# Side-chain swaps in a minibinder against oxidoreductase TM_0325

The target is oxidoreductase TM_0325 from Pterygota, or possibly one domain of it.

Target sequence: MNFTGKVVLITGASSGIGAATAIKFAKLGALLSLTGRKAENLKKVADECKKVSGNEHFTVVGSLEVEEDTKRILKATIDKYSKLDVLVNNAGIVELGSIEATSLEQYDRVFGVNVRAVYHLTMLATPYLVKSKGNIVNVSSVNGLRSFAGLLAYNMSKSAVDQFTRCVALELAPNRCVLTASILE

Starting binder sequence: MSLEEEYRAAMEELVEALEEDDDDDDDRIDALIDAAIRLIALSQENDNGMLIISISEDGMEAYARN

Co-folded model of the target and the binder:
Amino acid sequence: MNFTGKVVLITGASSGIGAATAIKFAKLGALLSLTGRKAENLKKVADECKKVSGNEHFTVVGSLEVEEDTKRILKATIDKYSKLDVLVNNAGIVELGSIEATSLEQYDRVFGVNVRAVYHLTMLATPYLVKSKGNIVNVSSVNGLRSFAGLLAYNMSKSAVDQFTRCVALELAPNRCVLTASILE
Amino acid sequence: MSLEEEYRAAMEELVEALEEDDDDDDDRIDALIDAAIRLIALSQENDNGMLIISISEDGMEAYARN
């Protein structure tokens, strides 16, 4: 497999699945735009990506809770590389909450990052991805976290991203081949 | 050999690998990411348009142009 010259934007890239995904693409020759909230952690991931690829990789520190940061992240990626071939929507947050112990502030925080930011970034990225015949990977689970009681807003947001993915696929890949691999226990 | 058949073969290999290593969630998610990257590479090699992928704790779904 060879991704030489392909531009990959990864959200939530400073740790966990996002960091591991970054390293995998870097080993295959991809040029990365890595975004996350913690500058030190992003730098560590970018340095590892450089070590395994020999290429410099771009970082953009920002919070997906902030709409202006989402715009800036995409703009900076396009300014750096002039295209986008793969969008990996991996950023997400988990908060404990149940119907008797929740708030609209919690709902807005969880949905803001997990749903609204994914919607917004994908909307902004789509013209570039269509031009490049690129790809979208939506990771709806935060680091593979299984659903259970006490994660109300998170569980809702995961379902919203899954449905969003299906709707985008109907528009951009209309004659789909649906393939499923289960990790259910 | 159609692109759909190649995607199905790749997914069948993933299903077998996940069944063998079902106790480690990090290994499963890592395998799902590897499968997603493999499907993206196949789509690019065949100039088959956009590939849209969902990854969750329940597994992976991939949507490709025919």

Every structure and every statement about binding here comes from computational prediction, with nothing measured.

## Q44F and A64V

The binder swaps Q44F and A64V together are expected to enhance affinity greatly. In the second helix, Q44 only grazes the target, whereas F44 settles against target F3, K6, D85, V86 and G134. In the second strand, V64 keeps the backbone hydrogen bond to target C177 and adds packing against C177 and L179. Both swaps plausibly bury more nonpolar surface, though their shares cannot be separated. This mutant becomes the working design.

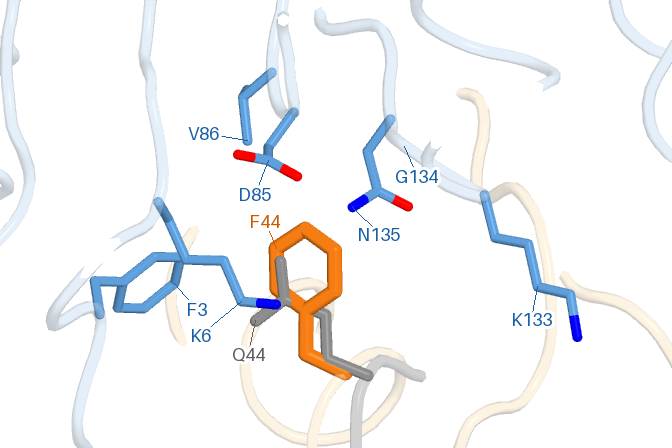
Binder swap Q44F near target F3, K6, D85 and V86, with the old side chain gray, the new one orange and target residues blue. Only one of the repeated predictions is pictured each time, with dashes for its possible hydrogen bonds; some don't hold up in repeat predictions, and the text doesn't count them.

## M11Y, D25Y and F44D

With M11Y, D25Y and F44D, predicted affinity is lower. In the first helix, Y11 gives up methionine's contacts with target L179, T180 and A181 for one with L96, and neighboring binder residues lose that strand too. Y25, in the second helix, trades a salt bridge to target R146 for packing around I17. D44 pairs with target K6 but abandons the ring's contacts. The new interactions apparently fail to repay these losses, and the working design stands.

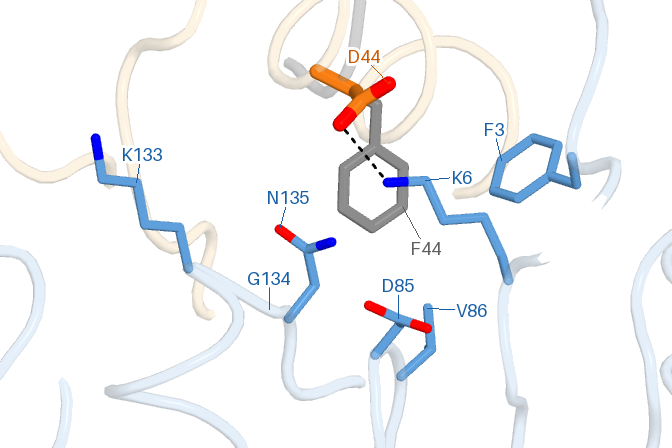
Binder swap F44D near target F3, K6, D85 and V86.

## V15E

V15E leaves predicted affinity essentially unchanged. Valine in the first helix rests against target A181, while glutamate only brushes A181 and S182. The valine contact therefore seems to contribute little. The swap is not adopted here.

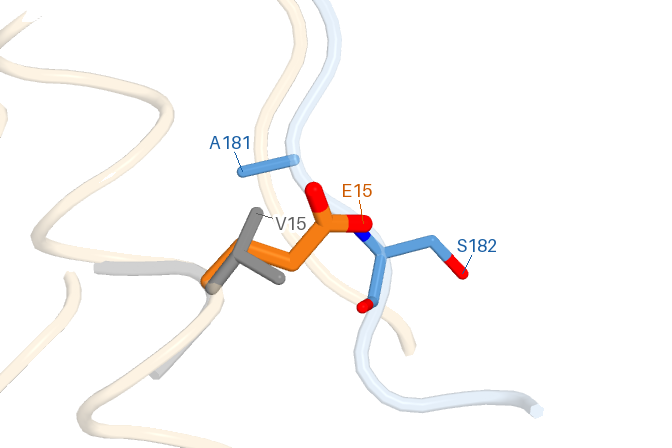
Binder swap V15E beside target A181 and S182.

## L18F

L18F is expected to reduce affinity. Both side chains reach from the first helix to target I183, so the partner alone does not explain the result. A rigid ring may fit this spot less comfortably than leucine, which stays in the working design.

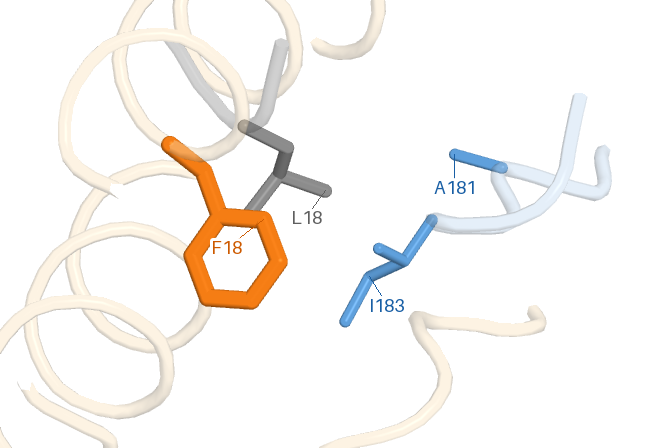
Binder swap L18F beside target A181 and I183.

## D30N, R38M and I52A

Predicted affinity is much lower for the mutant combining D30N, R38M and I52A. In the second helix, N30 still touches target K24 but lacks the charge for a salt bridge, and M38 meets target M1 as arginine did. In the first strand, A52 retains target A169 but no longer reaches I136. The lost ion pair and the thinner packing are both plausible causes. None of the swaps is kept.

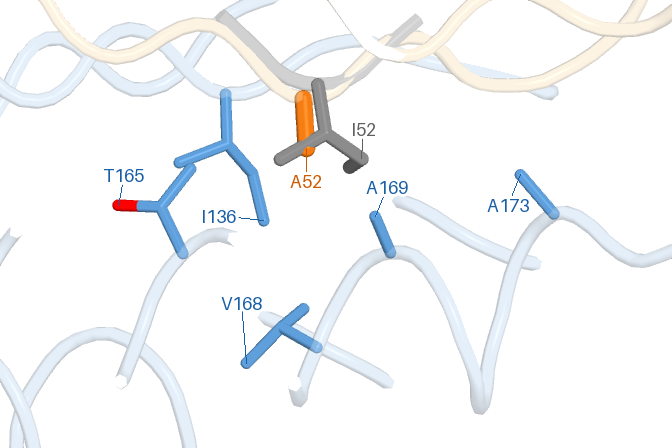
Binder swap I52A near target I136, T165, V168 and A169.

## D30S and I40T

Pairing D30S with I40T is expected to reduce affinity sharply. Binder S30 offers target K24 a hydrogen bond in place of the salt bridge. Further along the second helix, T40 keeps target F3 and N135 but loses V86, and it brings a hydroxyl into largely nonpolar surroundings. Either swap could be responsible, and both are discarded.

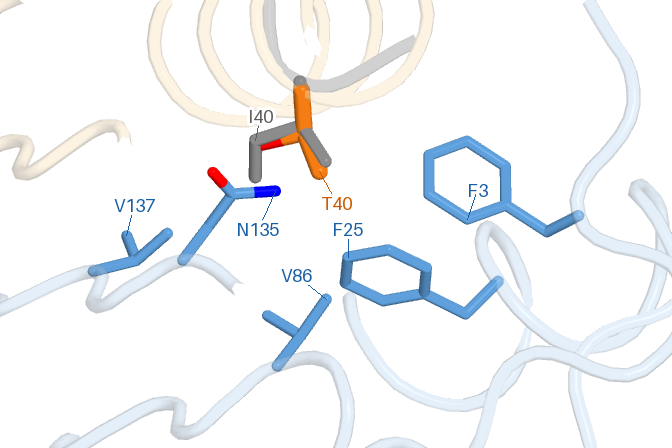
Binder swap I40T near target F3, F25, V86 and N135.

## L18Y

L18Y gives a lower predicted affinity. Tyrosine still contacts target I183, but nearby binder L14 loses target A181. Since phenylalanine also fares poorly here, ring bulk is a likelier cause than the hydroxyl. Leucine remains.

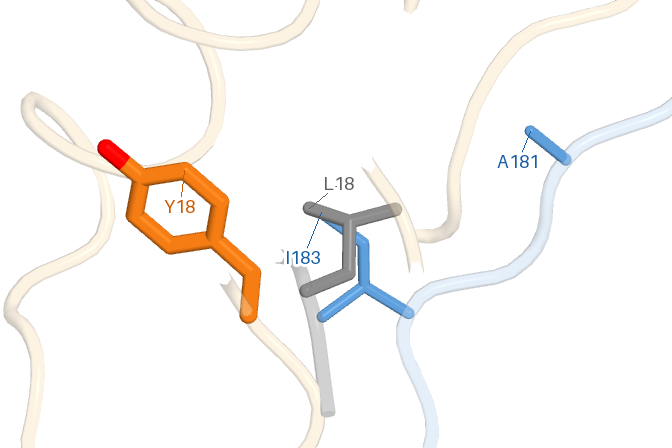
Binder swap L18Y beside target A181 and I183.

## I52F

For I52F, predicted affinity is about the same. The ring preserves isoleucine's contacts with target I136 and A169 and extends to V168, L172 and A173 on the target helix. This site evidently has room for a larger hydrophobic group, but more contacts need not mean a better design. The working design keeps I52.

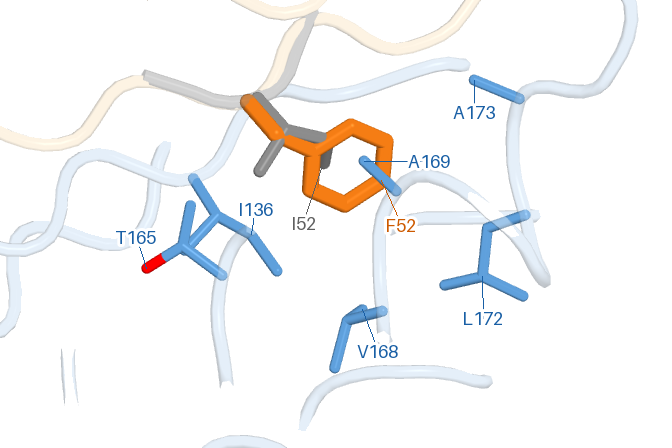
Binder swap I52F near target I136, V168, A169, L172 and A173.

## I37T and D58K

The I37T and D58K mutant has lower predicted affinity. In the second helix, the smaller, more polar T37 holds on to target F25 but loses F3 and K24. In the loop between the binder's strands, K58 keeps the backbone bond to target I183 and meets V142, while giving up S182 and L184. It also brings positive charge near target R146 and K158, which may be unfavorable. Neither swap is isolated, and neither is kept.

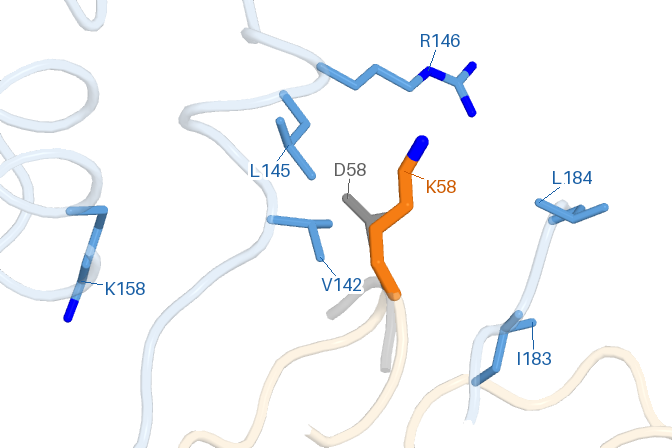
Binder swap D58K near target V142, R146, K158, I183 and L184.

## I29F

I29F is expected to enhance affinity. This position in the second helix lies against target I17 both before and after the swap, so no new partner accounts for the gain. The broader ring may simply cover that nonpolar surface more fully. F29 joins the working design.

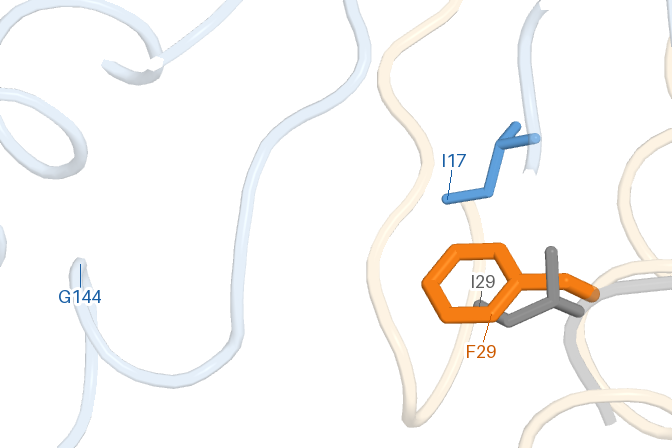
Binder swap I29F beside target I17 and G144.

## I53V, I55M and E61T

Together, I53V, I55M and E61T make no appreciable difference to predicted affinity. In the first strand, V53 and M55 preserve the backbone bonds to target I136, N138 and S140 and the packing against V137 and V139. In the second strand, T61 forfeits a salt bridge to target R166, which suggests that this pair is dispensable unless the other swaps compensate. The working design is unchanged.

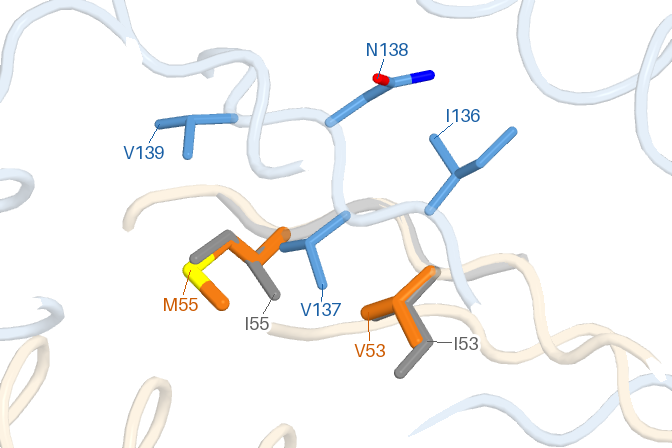
Binder swaps I55M and I53V along target I136, V137, N138 and V139.

## D30Y, D47E and I52A

A large drop in predicted affinity follows D30Y, D47E and I52A. Binder Y30 turns to target I17 and A20, leaving the salt bridge with K24 behind. In the loop before the first strand, E47 has the same charge as aspartate yet fails to hold target K133. A52 again falls short of target I136. Because I52A has only appeared alongside a swap of D30, their costs cannot be told apart. The mutant is set aside.

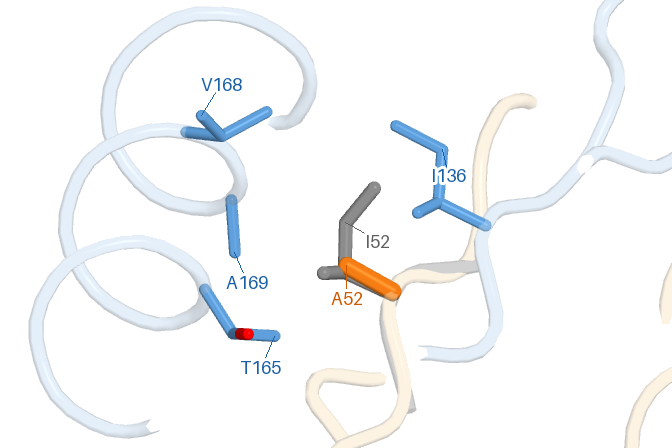
Binder swap I52A near target I136, T165, V168 and A169.

## D34E and I40N

D34E with I40N is expected to reduce affinity severely, and the mutant cannot be placed reliably on the target. Its contacts are therefore unknown. In the working design, D34 of the second helix pairs with target K24, and I40 nestles against target F3, V86 and N135. D34E preserves the charge, so a polar amide at position 40 is the stronger suspect, consistent with the mutant containing I40T. Both original residues stay.

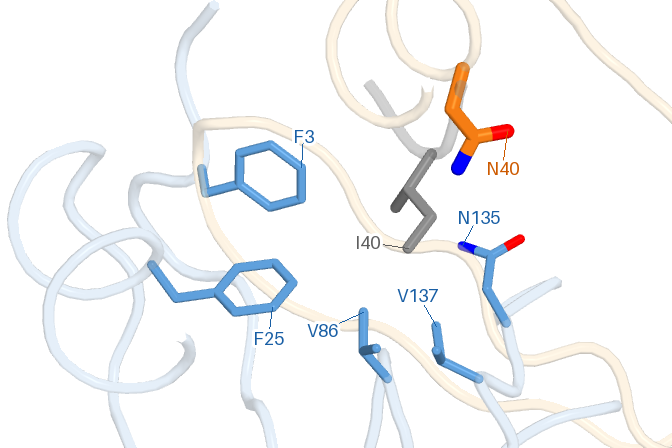
Binder swap I40N, overlaid on the earlier design's pose, near target F3, F25, V86 and N135.

## E4L, V15E and S54N

Predicted affinity is higher with E4L, V15E and S54N. Early in the first helix, L4 rests against target C177, where glutamate has no lasting contact. E15 now touches target A181 and hydrogen-bonds to the backbone of S182. In the first strand, N54 keeps target T165 and adds a hydrogen bond to D162. V15E was neutral alone in an earlier background, which points toward the other swaps without proving either. All three enter the working design.

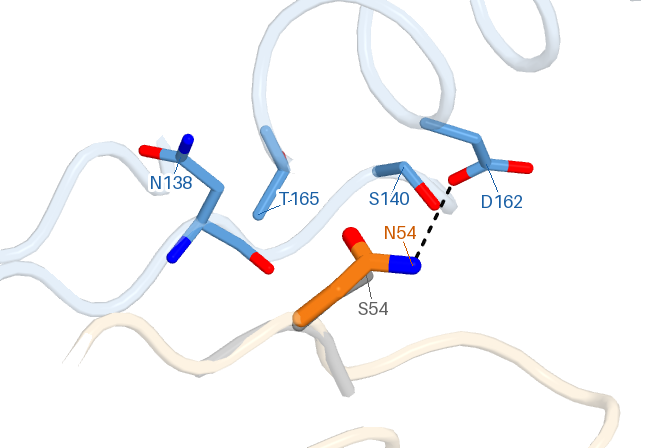
Binder swap S54N near target N138, S140, D162 and T165.

## R28Y and A62M

R28Y and A62M are expected to reduce affinity substantially. In the second helix, Y28 removes a positive charge close to target R146, but it also loses the packing against I183. In the second strand, M62 lacks alanine's backbone bond to target L179 and only skims that strand. Binder E15 loses its contacts as well, suggesting that added bulk pushes this side of the interface apart. Neither swap is retained.

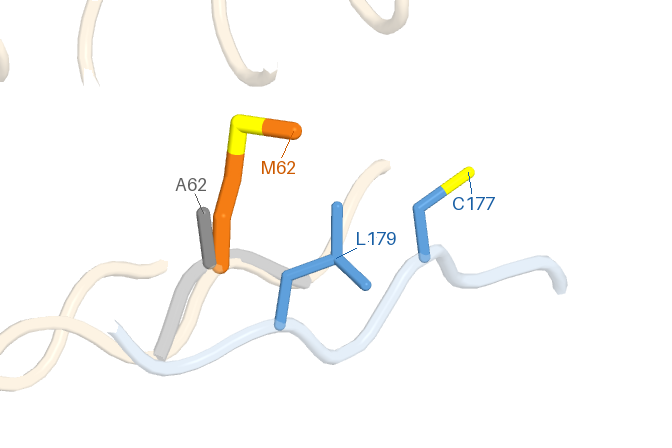
Binder swap A62M beside target C177 and L179.

## M50V, L51I and V64M

The combination of M50V, L51I and V64M lowers predicted affinity. In the loop before the first strand, the short V50 keeps target K133 and L172 but loses L129, V130 and G134. Next to it, I51 reproduces leucine's contacts with target N135 and I136. M64 keeps its backbone bond and its contact with target L179, but its side chain leaves C177. Reduced packing at positions 50 and 64 is a reasonable explanation. The working design stands.

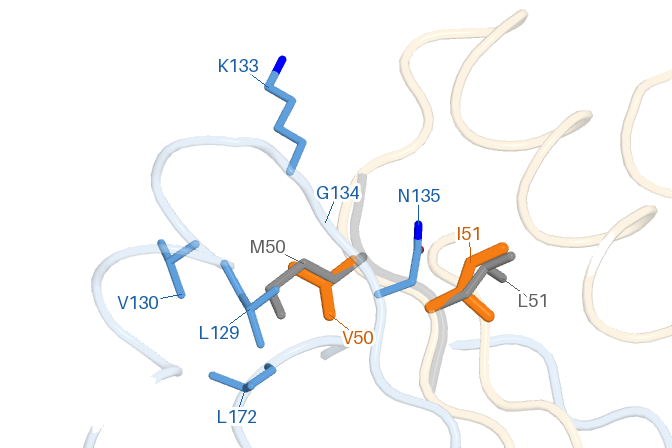
Binder swaps M50V and L51I near target L129, V130, K133, N135 and L172.

## I53V

On its own, I53V has little effect on predicted affinity. Valine maintains the first strand's backbone bonds to target I136 and N138 and still meets V137. Both residues are beta-branched and suit a strand, so the extra carbon seems unnecessary. The swap is not carried forward.

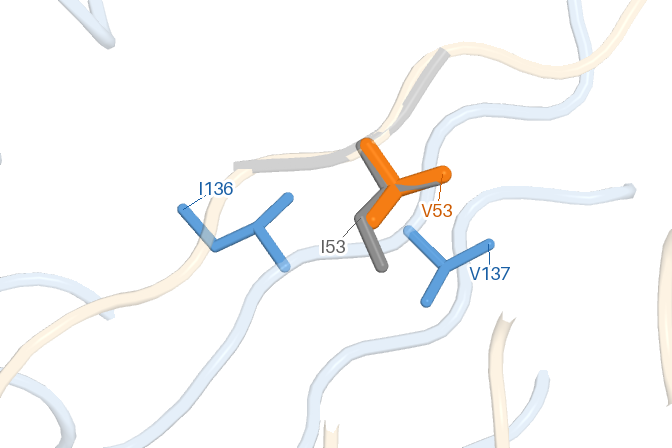
Binder swap I53V beside target I136 and V137.

## L4Y, I55L and S56A

Predicted affinity holds steady with L4Y, I55L and S56A. Binder Y4 adds target L179 to the contact with C177, and L55 matches isoleucine's packing and backbone bonds. In the loop between the strands, A56 sits closer against target S141 than serine does. Meanwhile, binder I33 and R65 lose target I17 and A173, respectively, so gains and losses may cancel. The working design is retained.

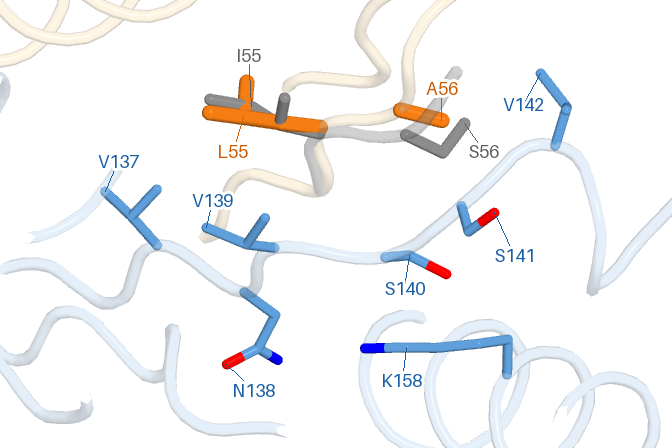
Binder swaps I55L and S56A near target V137, V139, S140 and S141.

## The resulting design

The best design overall carries E4L, V15E, I29F, Q44F, S54N and A64V. Its modelled interface is confident, and its predicted affinity is much higher than that of the starting binder.

Final binder sequence: MSLLEEYRAAMEELEEALEEDDDDDDDRFDALIDAAIRLIALSFENDNGMLIINISEDGMEAYVRN

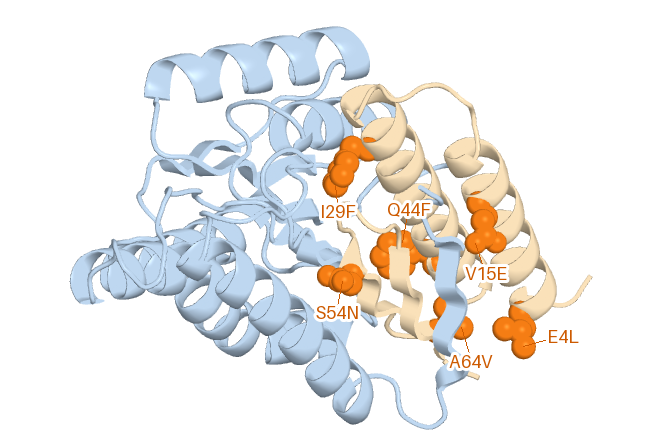
The whole final complex, with the target pale blue, the binder pale orange and side chains that differ from the start shown as orange spheres.

## What this target wants from a binder

The predictions favor a binder whose strands pair with the target's backbone, using binder positions 51, 53 and 55 along target I136 to S140, and 60, 62 and 64 along target C177 to A181. Positions 53 and 55 tolerate similar hydrophobic residues, and 52 accepts isoleucine or phenylalanine. The favored design has a long methionine at 50, a small alanine at 62 and valine at 64.

On the helices, the predictions favor nonpolar cover: F29 against target I17, and I37, I40 and F44 over the patch around target F3, F25 and V86. Binder L4, M11 and L18 line the target from C177 to I183. The preferred polar partners are binder D30 and D34 for target K24, and N54 for target D162.

The predictions argue most directly against aromatic rings at binder position 18. They also caution against polar residues at 37, 40 and 44, loss of the charge at 30, shorter side chains at 50 and 52, and bulky replacements at 28 and 62, although each of these warnings comes from swaps made in combination.